# Design review: a nanobody against an Agrococcus PKD domain-containing protein

The target is a PKD domain-containing protein from Agrococcus.

Target sequence: MADIARFAPVAGELVVEPDGWGVVGTPTNFYATAESHTMEGELFDMAIRVRWTPTSYRFDYGDGTVHESEASGAPWRGTEESWTETTTSHTYSSTDDVTASVTVIFTAEVDAGGGWFAVPGTLPVEAPAVAVKVFAVDTVLTDGDCRASPSAPGCG

Starting nanobody, numbered sequentially along the chain: EVQLLESGGGLVQPGGSLRLSCAASGFLSVWDSLSWVRQAPGKGPEWVSGIIEVLGKIYYARSVKGRFTISRDNSKNTLYLQMNSLRAEDTAVYYCARFDPLSPGSLAEIFLDYRGQGTLVTVSS

This is the structural model for those sequences.
């Protein structure tokens, strides 16, 4: 018997803006890239399709704060939106190296040739975690700090 | 953790019948599927029959279709395999196996990690 096809959903990615860092007291933007999609394969020689739909998102910002959102969020658009609050942004209160993650809550529909029908319940799937370095704006940056993190606030 | 315990095997003449049972304990999700897998001496494992819960459908291998009937008693969390018109080639150890199509392995991987201890069925004159 051939291998059974994998039907698990693809959670996409957690994206952090700025990429990999944030600043105490200022929003850091977080969003998920998960989308509706269909997985296809065979199960006991039956052709099966499973359609996955994200319905909500659990953002874990890595500092003990968790936010449940019905929206995936979106990237900041241009410099006017940068450093502003979004539905899924987070403002850190202390410097730290944290690991953020998002869990995408999927619902499923299945079709085995007779049409789509809903599967009861949800499936939480965690996207790959993202490291975030949190800086303080009022910290005096040395030459070494700016060489290590050229994009950090206060490096000009 | 799900535990699986098979019973009902034995020695039977060709053309005879047996009913196998699999008691399942522990939690099963709507995605979990319970199946019968058999392994004849010197051969690899072979799917016999399964219940695909999420679809409400039953699978039979071509070699047993029309002779074997799978069923489940949800009140007792027990899977059954009624085997009729048995043939010598049905001689095997029969295993109850659990698999999850969301993270499926190969039959060999499922056979190593997600089965009971088995029950021997011998079909001989």
């Amino acid at each position: 018997m051939a291998d059974i096809a994998r039907f698990a959903p693809v959670a996409g990615e957690l994206v952090v803006e700025p990429d990999g860092w944030g600043v105490v007291g200022t929003p850091t933007n977080f969003y998920a890239t998960a989308e509706s999609h269909t997985m296809e394969g065979e199960l006991f020689d039956m052709a099966i399709r499973v359609r996955w739909t994200p319905t909500s998102y659990r953002f874990d910002y890595g500092d003990g704060t968790v936010h449940e959102s019905e929206a995936s969020g979106a990237p900041w658009r241009g410099t006017e939106e940068s450093w502003t609050e979004t539905t899924t942004s987070h403002t850190y209160s202390s410097t730290d190296d944290v690991t953020a993650s998002v869990t995408v809550i999927f619902t499923a529909e299945v079709d085995a040739g007779g049409g789509w029908f809903a599967v009861p319940g949800t499936l939480p799937v965690e996207a790959p975690a993202v490291a975030v370095k949190v800086f303080a704006v009022d910290t005096v940056l040395t030459d070494g700090d700016c060489r290590a993190s050229p994009s950090a606030p206060g490096c000009g | 953790e799900v535990q699986l315990l098979e019973s009902g095997g034995g020695l039977v003449q060709p053309g005879g019948s047996l009913r196998l049972s699999c008691a399942a304990s522990g939690f099963l999700s709507v995605w979990d599927s319970l199946s019968w897998v058999r392994q004849a001496p010197g051969k690899g494992p072979e799917w016999v029959s399964g219940i695909i819960e999420v679809l409400g459908k039953i699978y039979y291998a071509r070699s047993v279709k029309g002779r074997f009937t799978i069923s489940r008693d949800n009140s007792k969390n027990t899977l059954y395999l009624q085997m009729n018109s048995l043939r010598a080639e049905d001689t095997a150890v029969y295993y109850c196996a659990r698999f999850d199509p969301l993270s499926p392995g190969s039959l060999a991987e499922i056979f190593l990690d997600y089965r009971g201890q088995g029950t021997l069925v011998t079909v001989s004159s």

However plausible they look, all structures and binding effects here are computed, not measured.

## CDR2 and the middle of CDR3

The first candidate makes the replacement K57Y in CDR2, where the lysine rests against the target's Met46. It is predicted to be neutral. The tyrosine keeps that contact and adds a hydrogen bond to the target's Asp45, with no evident benefit, so Lys57 stays.

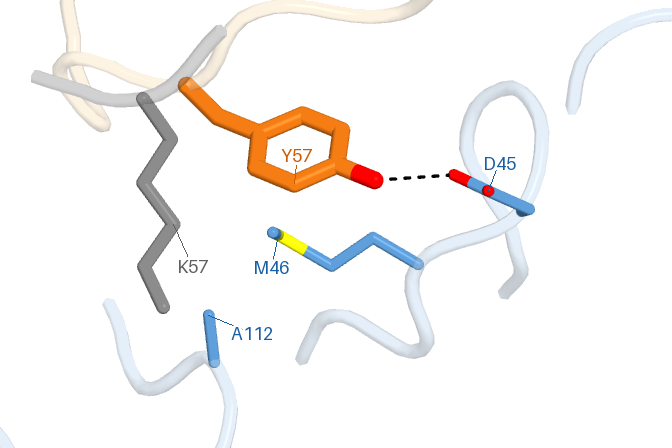
K57Y beside Asp45, Met46 and Ala112, with the old side chain gray, the new one orange and target residues blue. Only one of the repeated predictions is pictured each time, with dashes for its possible hydrogen bonds; the text goes by what most predictions agree on, which may be fewer bonds.

L102F changes a CDR3 leucine that touches the target's Phe7, Ala8, Trp52 and Leu123 and shares a backbone hydrogen bond with Ala8. Predicted binding is far weaker. The nanobody can no longer be placed reliably, which suggests that this hydrophobic site cannot accommodate a larger, rigid ring.

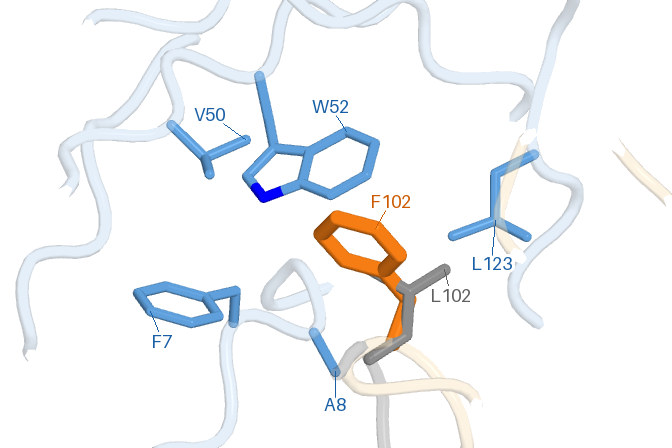
L102F among the target's Phe7, Ala8, Val50, Trp52 and Leu123.

S106T adds a methyl group to a CDR3 serine that grazes the target's Asp3. Predicted affinity is about the same, and the serine stays. The threonine finds no stable partner, although the binder's Leu107 takes over from Pro104 against the target's Ile4.

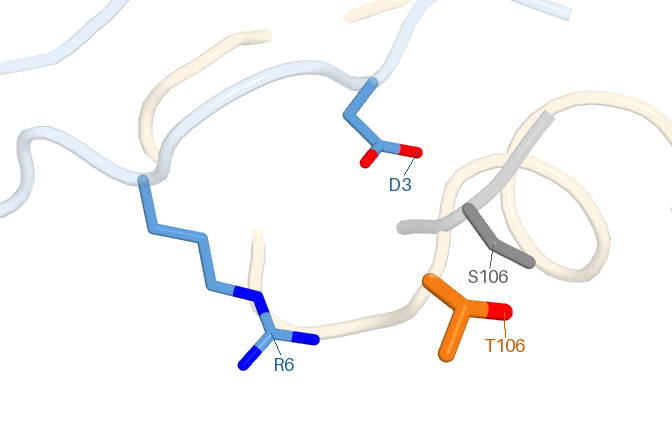
S106T near the target's Asp3 and Arg6.

In CDR2, L55V shortens a leucine lying against the target's Ile48, Val110, Ala112 and Phe117. The modelled interaction gets stronger, making this the best design so far. Valine still touches Val110 and Ala112, and the binder's Trp31 now reaches the target's Val50. The smaller side chain may let the neighbouring loops settle closer.

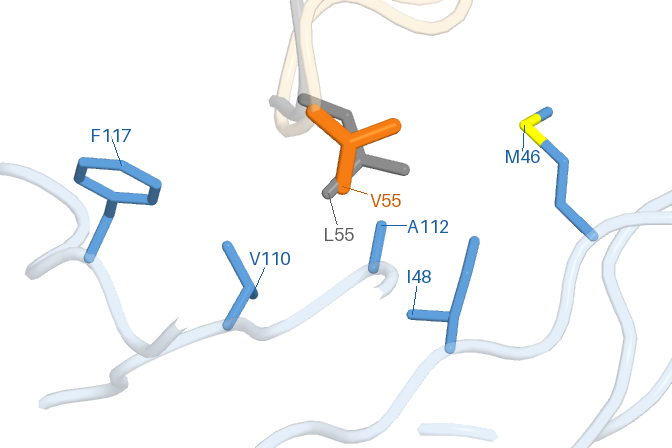
L55V with the target's Met46, Ile48, Val110, Ala112 and Phe117.

With Val55 carried forward, G105V puts a side chain on a CDR3 glycine that only brushes the target's Ile4. The replacement is predicted to be neutral and is dropped. Valine makes the same marginal contact, so it probably buries little extra surface.

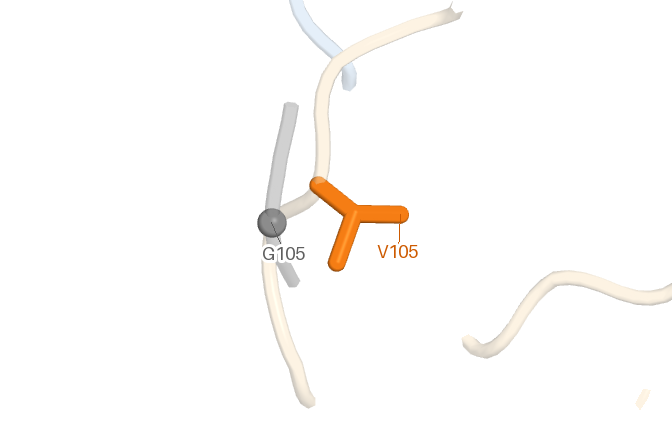
G105V, with no target residue close enough to draw.

L102K brings a positive charge to the position where leucine meets the target's Phe7, Ala8, Trp52 and Leu123. It is predicted to be strongly deleterious. No dependable bound arrangement emerges, plausibly because burying a charge here is costly. Together with L102F, this suggests that both shape and nonpolar character matter.

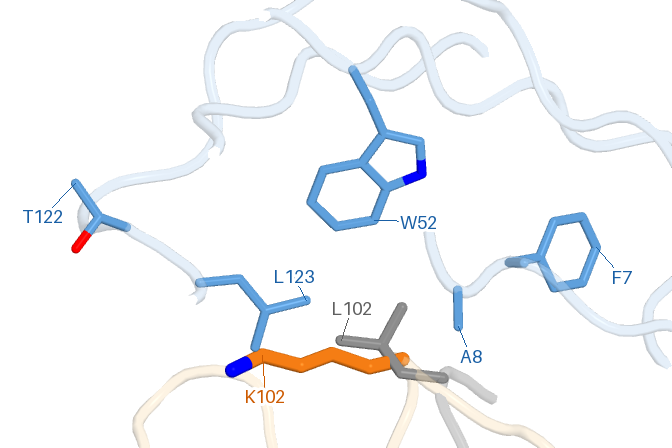
L102K laid onto the earlier design's pose, with the target's Phe7, Ala8, Trp52, Thr122 and Leu123.

## The target's N-terminal segment and the Leu43 to Met46 stretch

F99R replaces a CDR3 ring that sits on the target's Ile4 and Leu43. Predicted affinity is lower. The arginine engages the target's Asp3 instead, through a salt bridge and a hydrogen bond to its backbone. These polar interactions apparently do not repay the lost hydrophobic packing.

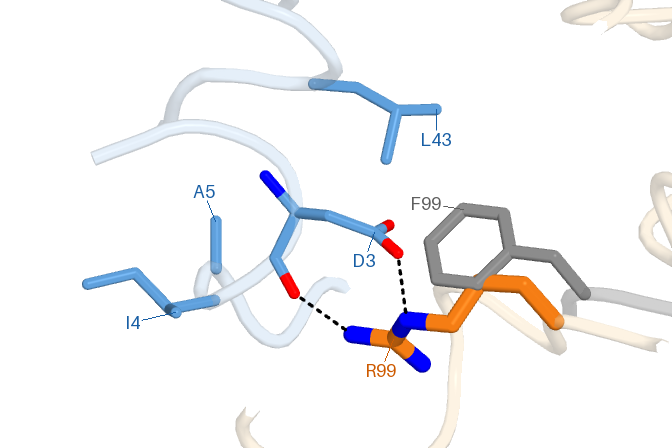
F99R with the target's Asp3, Ile4, Ala5 and Leu43.

P104Y exchanges a CDR3 proline that leans on the target's Arg6. Predicted binding hardly changes, so the proline stays. Tyrosine only skims the target's Ile4, Ala5 and Arg6, suggesting that its ring finds no pocket. The binder's Ile52 also loses contact with the target's Met46.

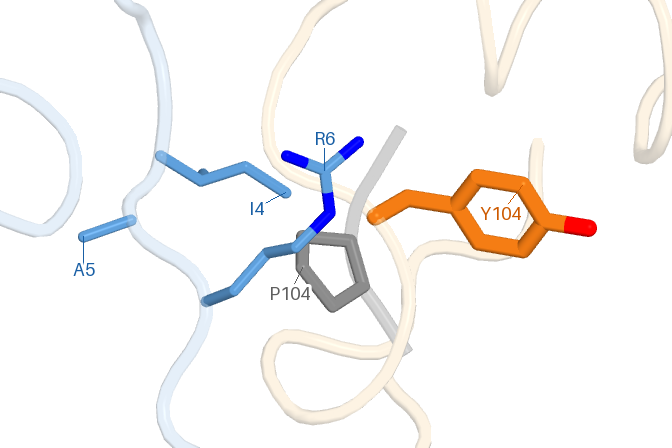
P104Y alongside the target's Ile4, Ala5 and Arg6.

K57I puts a branched, nonpolar residue in place of the lysine on the target's Met46. The modelled interaction gets weaker. Isoleucine still touches Met46, while the binder's Ile52 no longer does. P104Y tolerates that same loss, so a likelier cause is that position 57 prefers a polar tip, which lysine and tyrosine share.

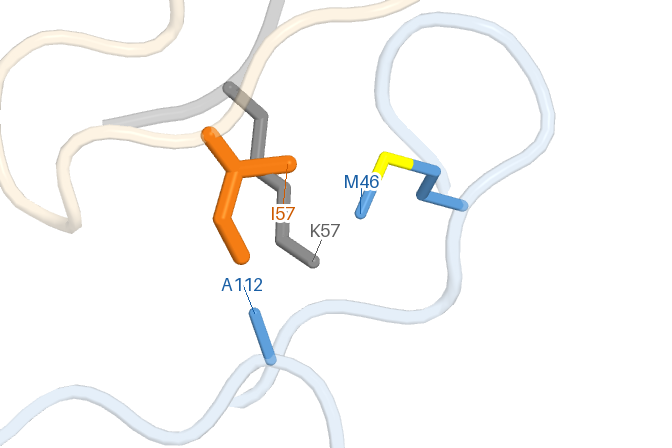
K57I next to the target's Met46 and Ala112.

A108W enlarges a CDR3 alanine that has no lasting contact with the target. The change is predicted to be neutral and is not kept. Even tryptophan gains no steady hold from this position.

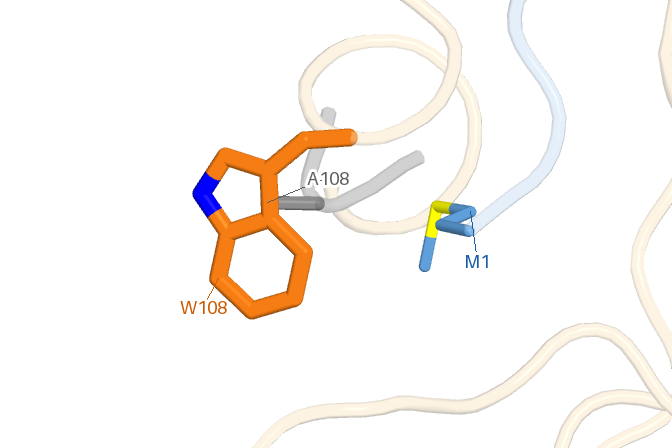
The binder's A108W near the target's Met1.

P101L alters a CDR3 proline whose backbone hydrogen-bonds to that of the target's Phe7. It is predicted to boost binding and joins L55V in the best design so far. Leucine keeps the bond and adds packing against the target's Phe7 and Leu43. This seems to outweigh the contacts lost between the binder's Val30 and the target's Val119, and between the binder's Leu102 and the target's Phe7.

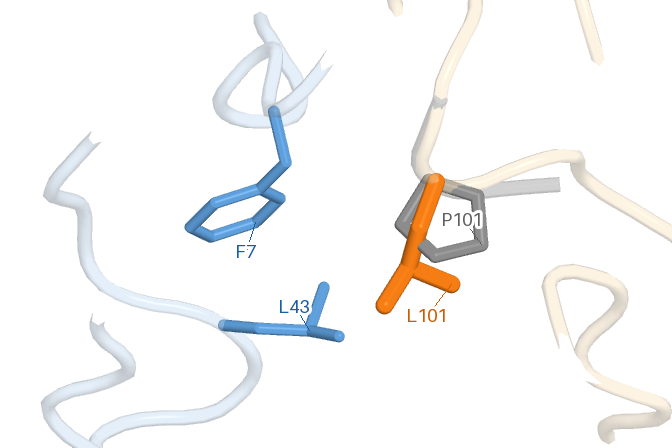
P101L with the target's Phe7 and Leu43.

## The rim of the interface

S106T is tried again with Leu101 present, where the serine lightly touches the target's Ile4. Predicted affinity stays level, and serine is retained. This time the threonine rests on the target's Asp3, a peripheral contact that appears to be worth little.

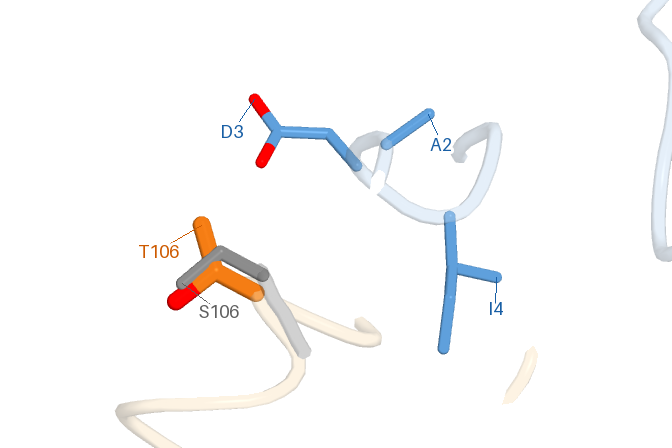
S106T beside the target's Ala2, Asp3 and Ile4.

G105V also returns, with the glycine still at the fringe of the target's Ile4. The modelled interaction is essentially unchanged, so glycine remains. Valine merely grazes the target's Asp3 and Ile4.

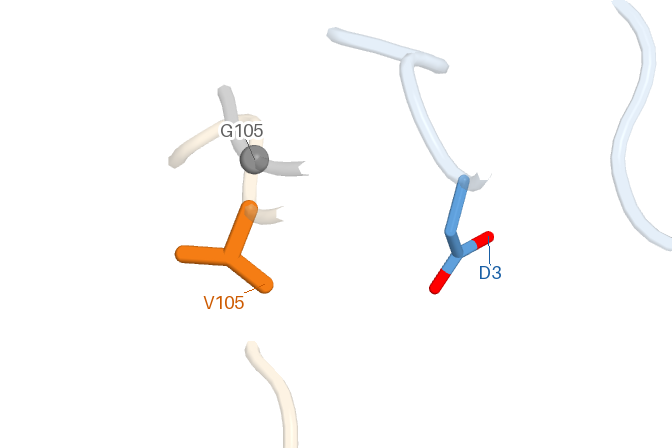
G105V near the target's Asp3.

E53L removes a negative charge from a CDR2 position with no consistent target contact. The replacement is predicted to be beneficial and is carried forward. Leucine has no steady partner either. Elsewhere, the binder's Leu107 gains the target's Ile4, while framework Trp47 leaves the target's Met1 and Ile4. These contacts do not explain the gain, though losing a glutamate may ease repulsion from this acidic target.

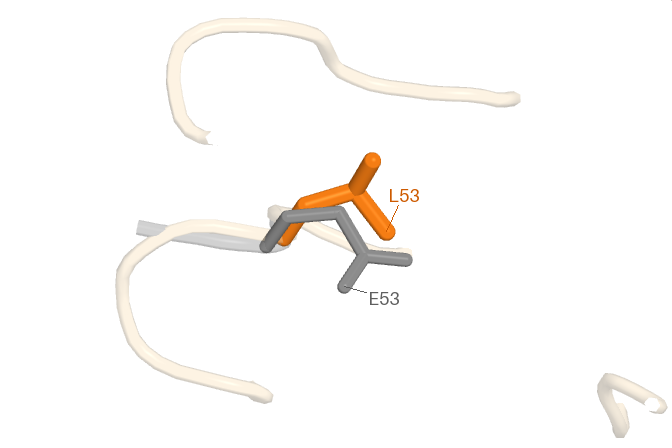
E53L, with no target residue within drawing distance.

A108E puts an acid in place of the CDR3 alanine, which now just reaches the target's Met1. Predicted binding is similar, and the alanine stays. Glutamate holds no stable contact, so any penalty for negative charge seems to depend on its location.

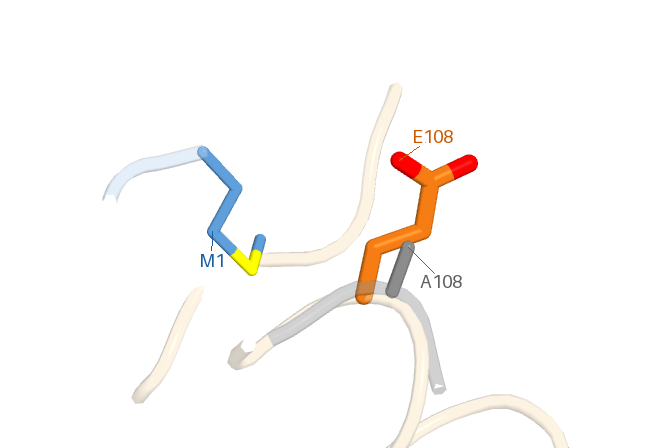
The binder's A108E near the target's Met1.

## Contacts across the three CDRs

K57L places leucine where the CDR2 lysine meets the target's Met46. It is predicted to diminish binding. Leucine keeps that contact, but the binder's Ile52 and Pro104 lose the target's Met46 and Ile4, respectively. As with isoleucine, a purely aliphatic side chain may be ill suited to a position near the target's Asp45.

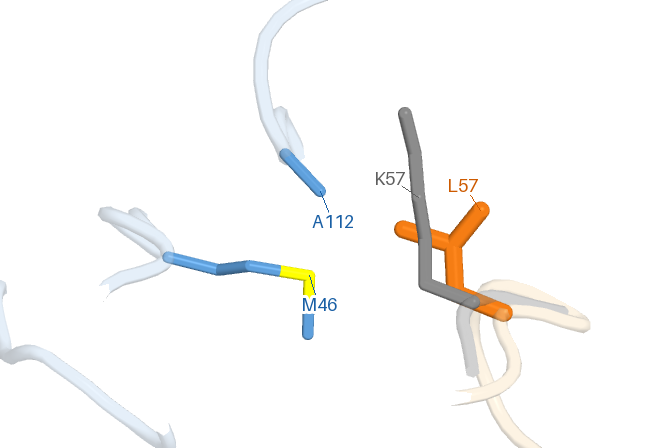
K57L next to the target's Met46 and Ala112.

In CDR1, W31F shrinks a ring that spans the target's Val50, Trp52, Ala108, Val110 and Val119. Predicted affinity is far lower. Of these, phenylalanine retains only Trp52 and Val119, and the binder's Phe99 loses the target's Leu43 and Phe44. New contacts from the binder's Val54 and Ile110 do not compensate, suggesting that the full indole anchors the interface.

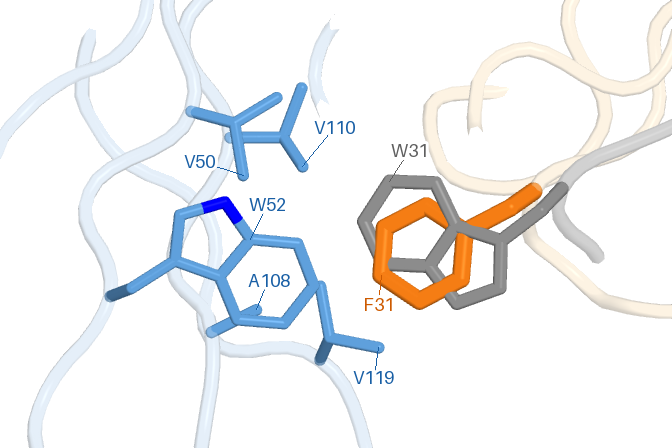
W31F among the target's Val50, Trp52, Ala108, Val110 and Val119.

S103R lengthens a CDR3 serine in glancing contact with the target's Arg6. Predicted binding is weaker. The new arginine finds no lasting partner. Repulsion from Arg6 is possible, but the contacts alone give no clear reason.

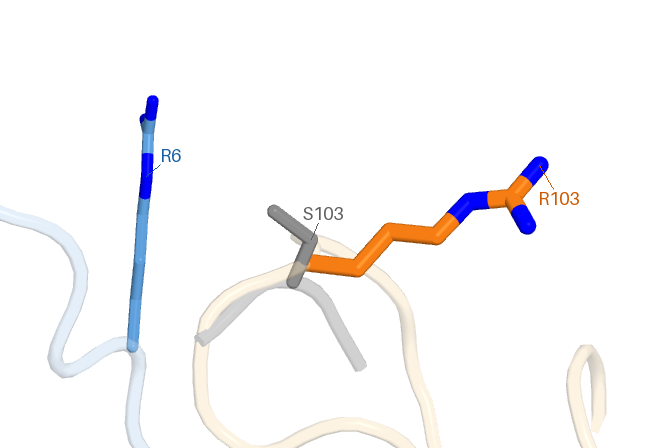
S103R near the target's Arg6.

## The whole interface

The best design overall is E53L+L55V+P101L. Its predicted binding is far stronger than that of the starting nanobody, and its interface is modelled with confidence.

Final sequence: EVQLLESGGGLVQPGGSLRLSCAASGFLSVWDSLSWVRQAPGKGPEWVSGIILVVGKIYYARSVKGRFTISRDNSKNTLYLQMNSLRAEDTAVYYCARFDLLSPGSLAEIFLDYRGQGTLVTVSS

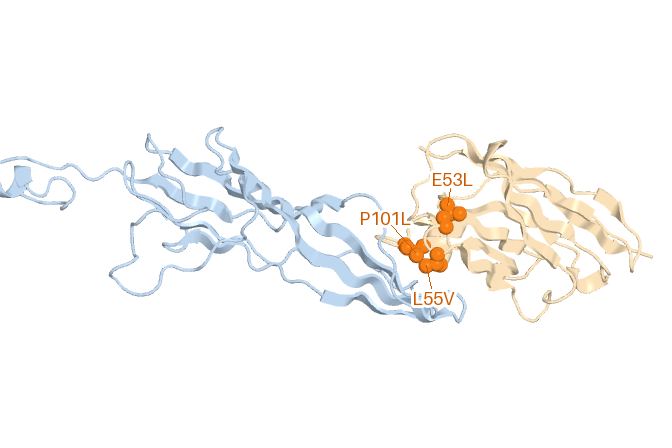
The final complex, with the target pale blue, the binder pale orange and the side chains of E53L+L55V+P101L as orange spheres.

The predictions favor a closely fitted, mostly hydrophobic interface. The binder's Trp31 covers the patch around the target's Val50, Trp52 and Val110, while its Phe99 bridges the target's Ile4, Leu43 and Phe44. Leucines at binder positions 101 and 102 combine nonpolar packing with backbone hydrogen bonds to the target's Phe7 and Ala8. In CDR2, the predictions prefer compact valine at 55, leucine over glutamate at 53, and a polar-tipped lysine or tyrosine at 57. The binder's Trp47, Ile52, Val54, Tyr59 and Leu107 also touch the target but remain untested.

They disfavor a smaller ring at binder position 31, phenylalanine or lysine at 102, arginine at 99 or 103, and isoleucine or leucine at 57. The larger side chains tried at 104, 105, 106 and 108 are tolerated but bring no predicted gain.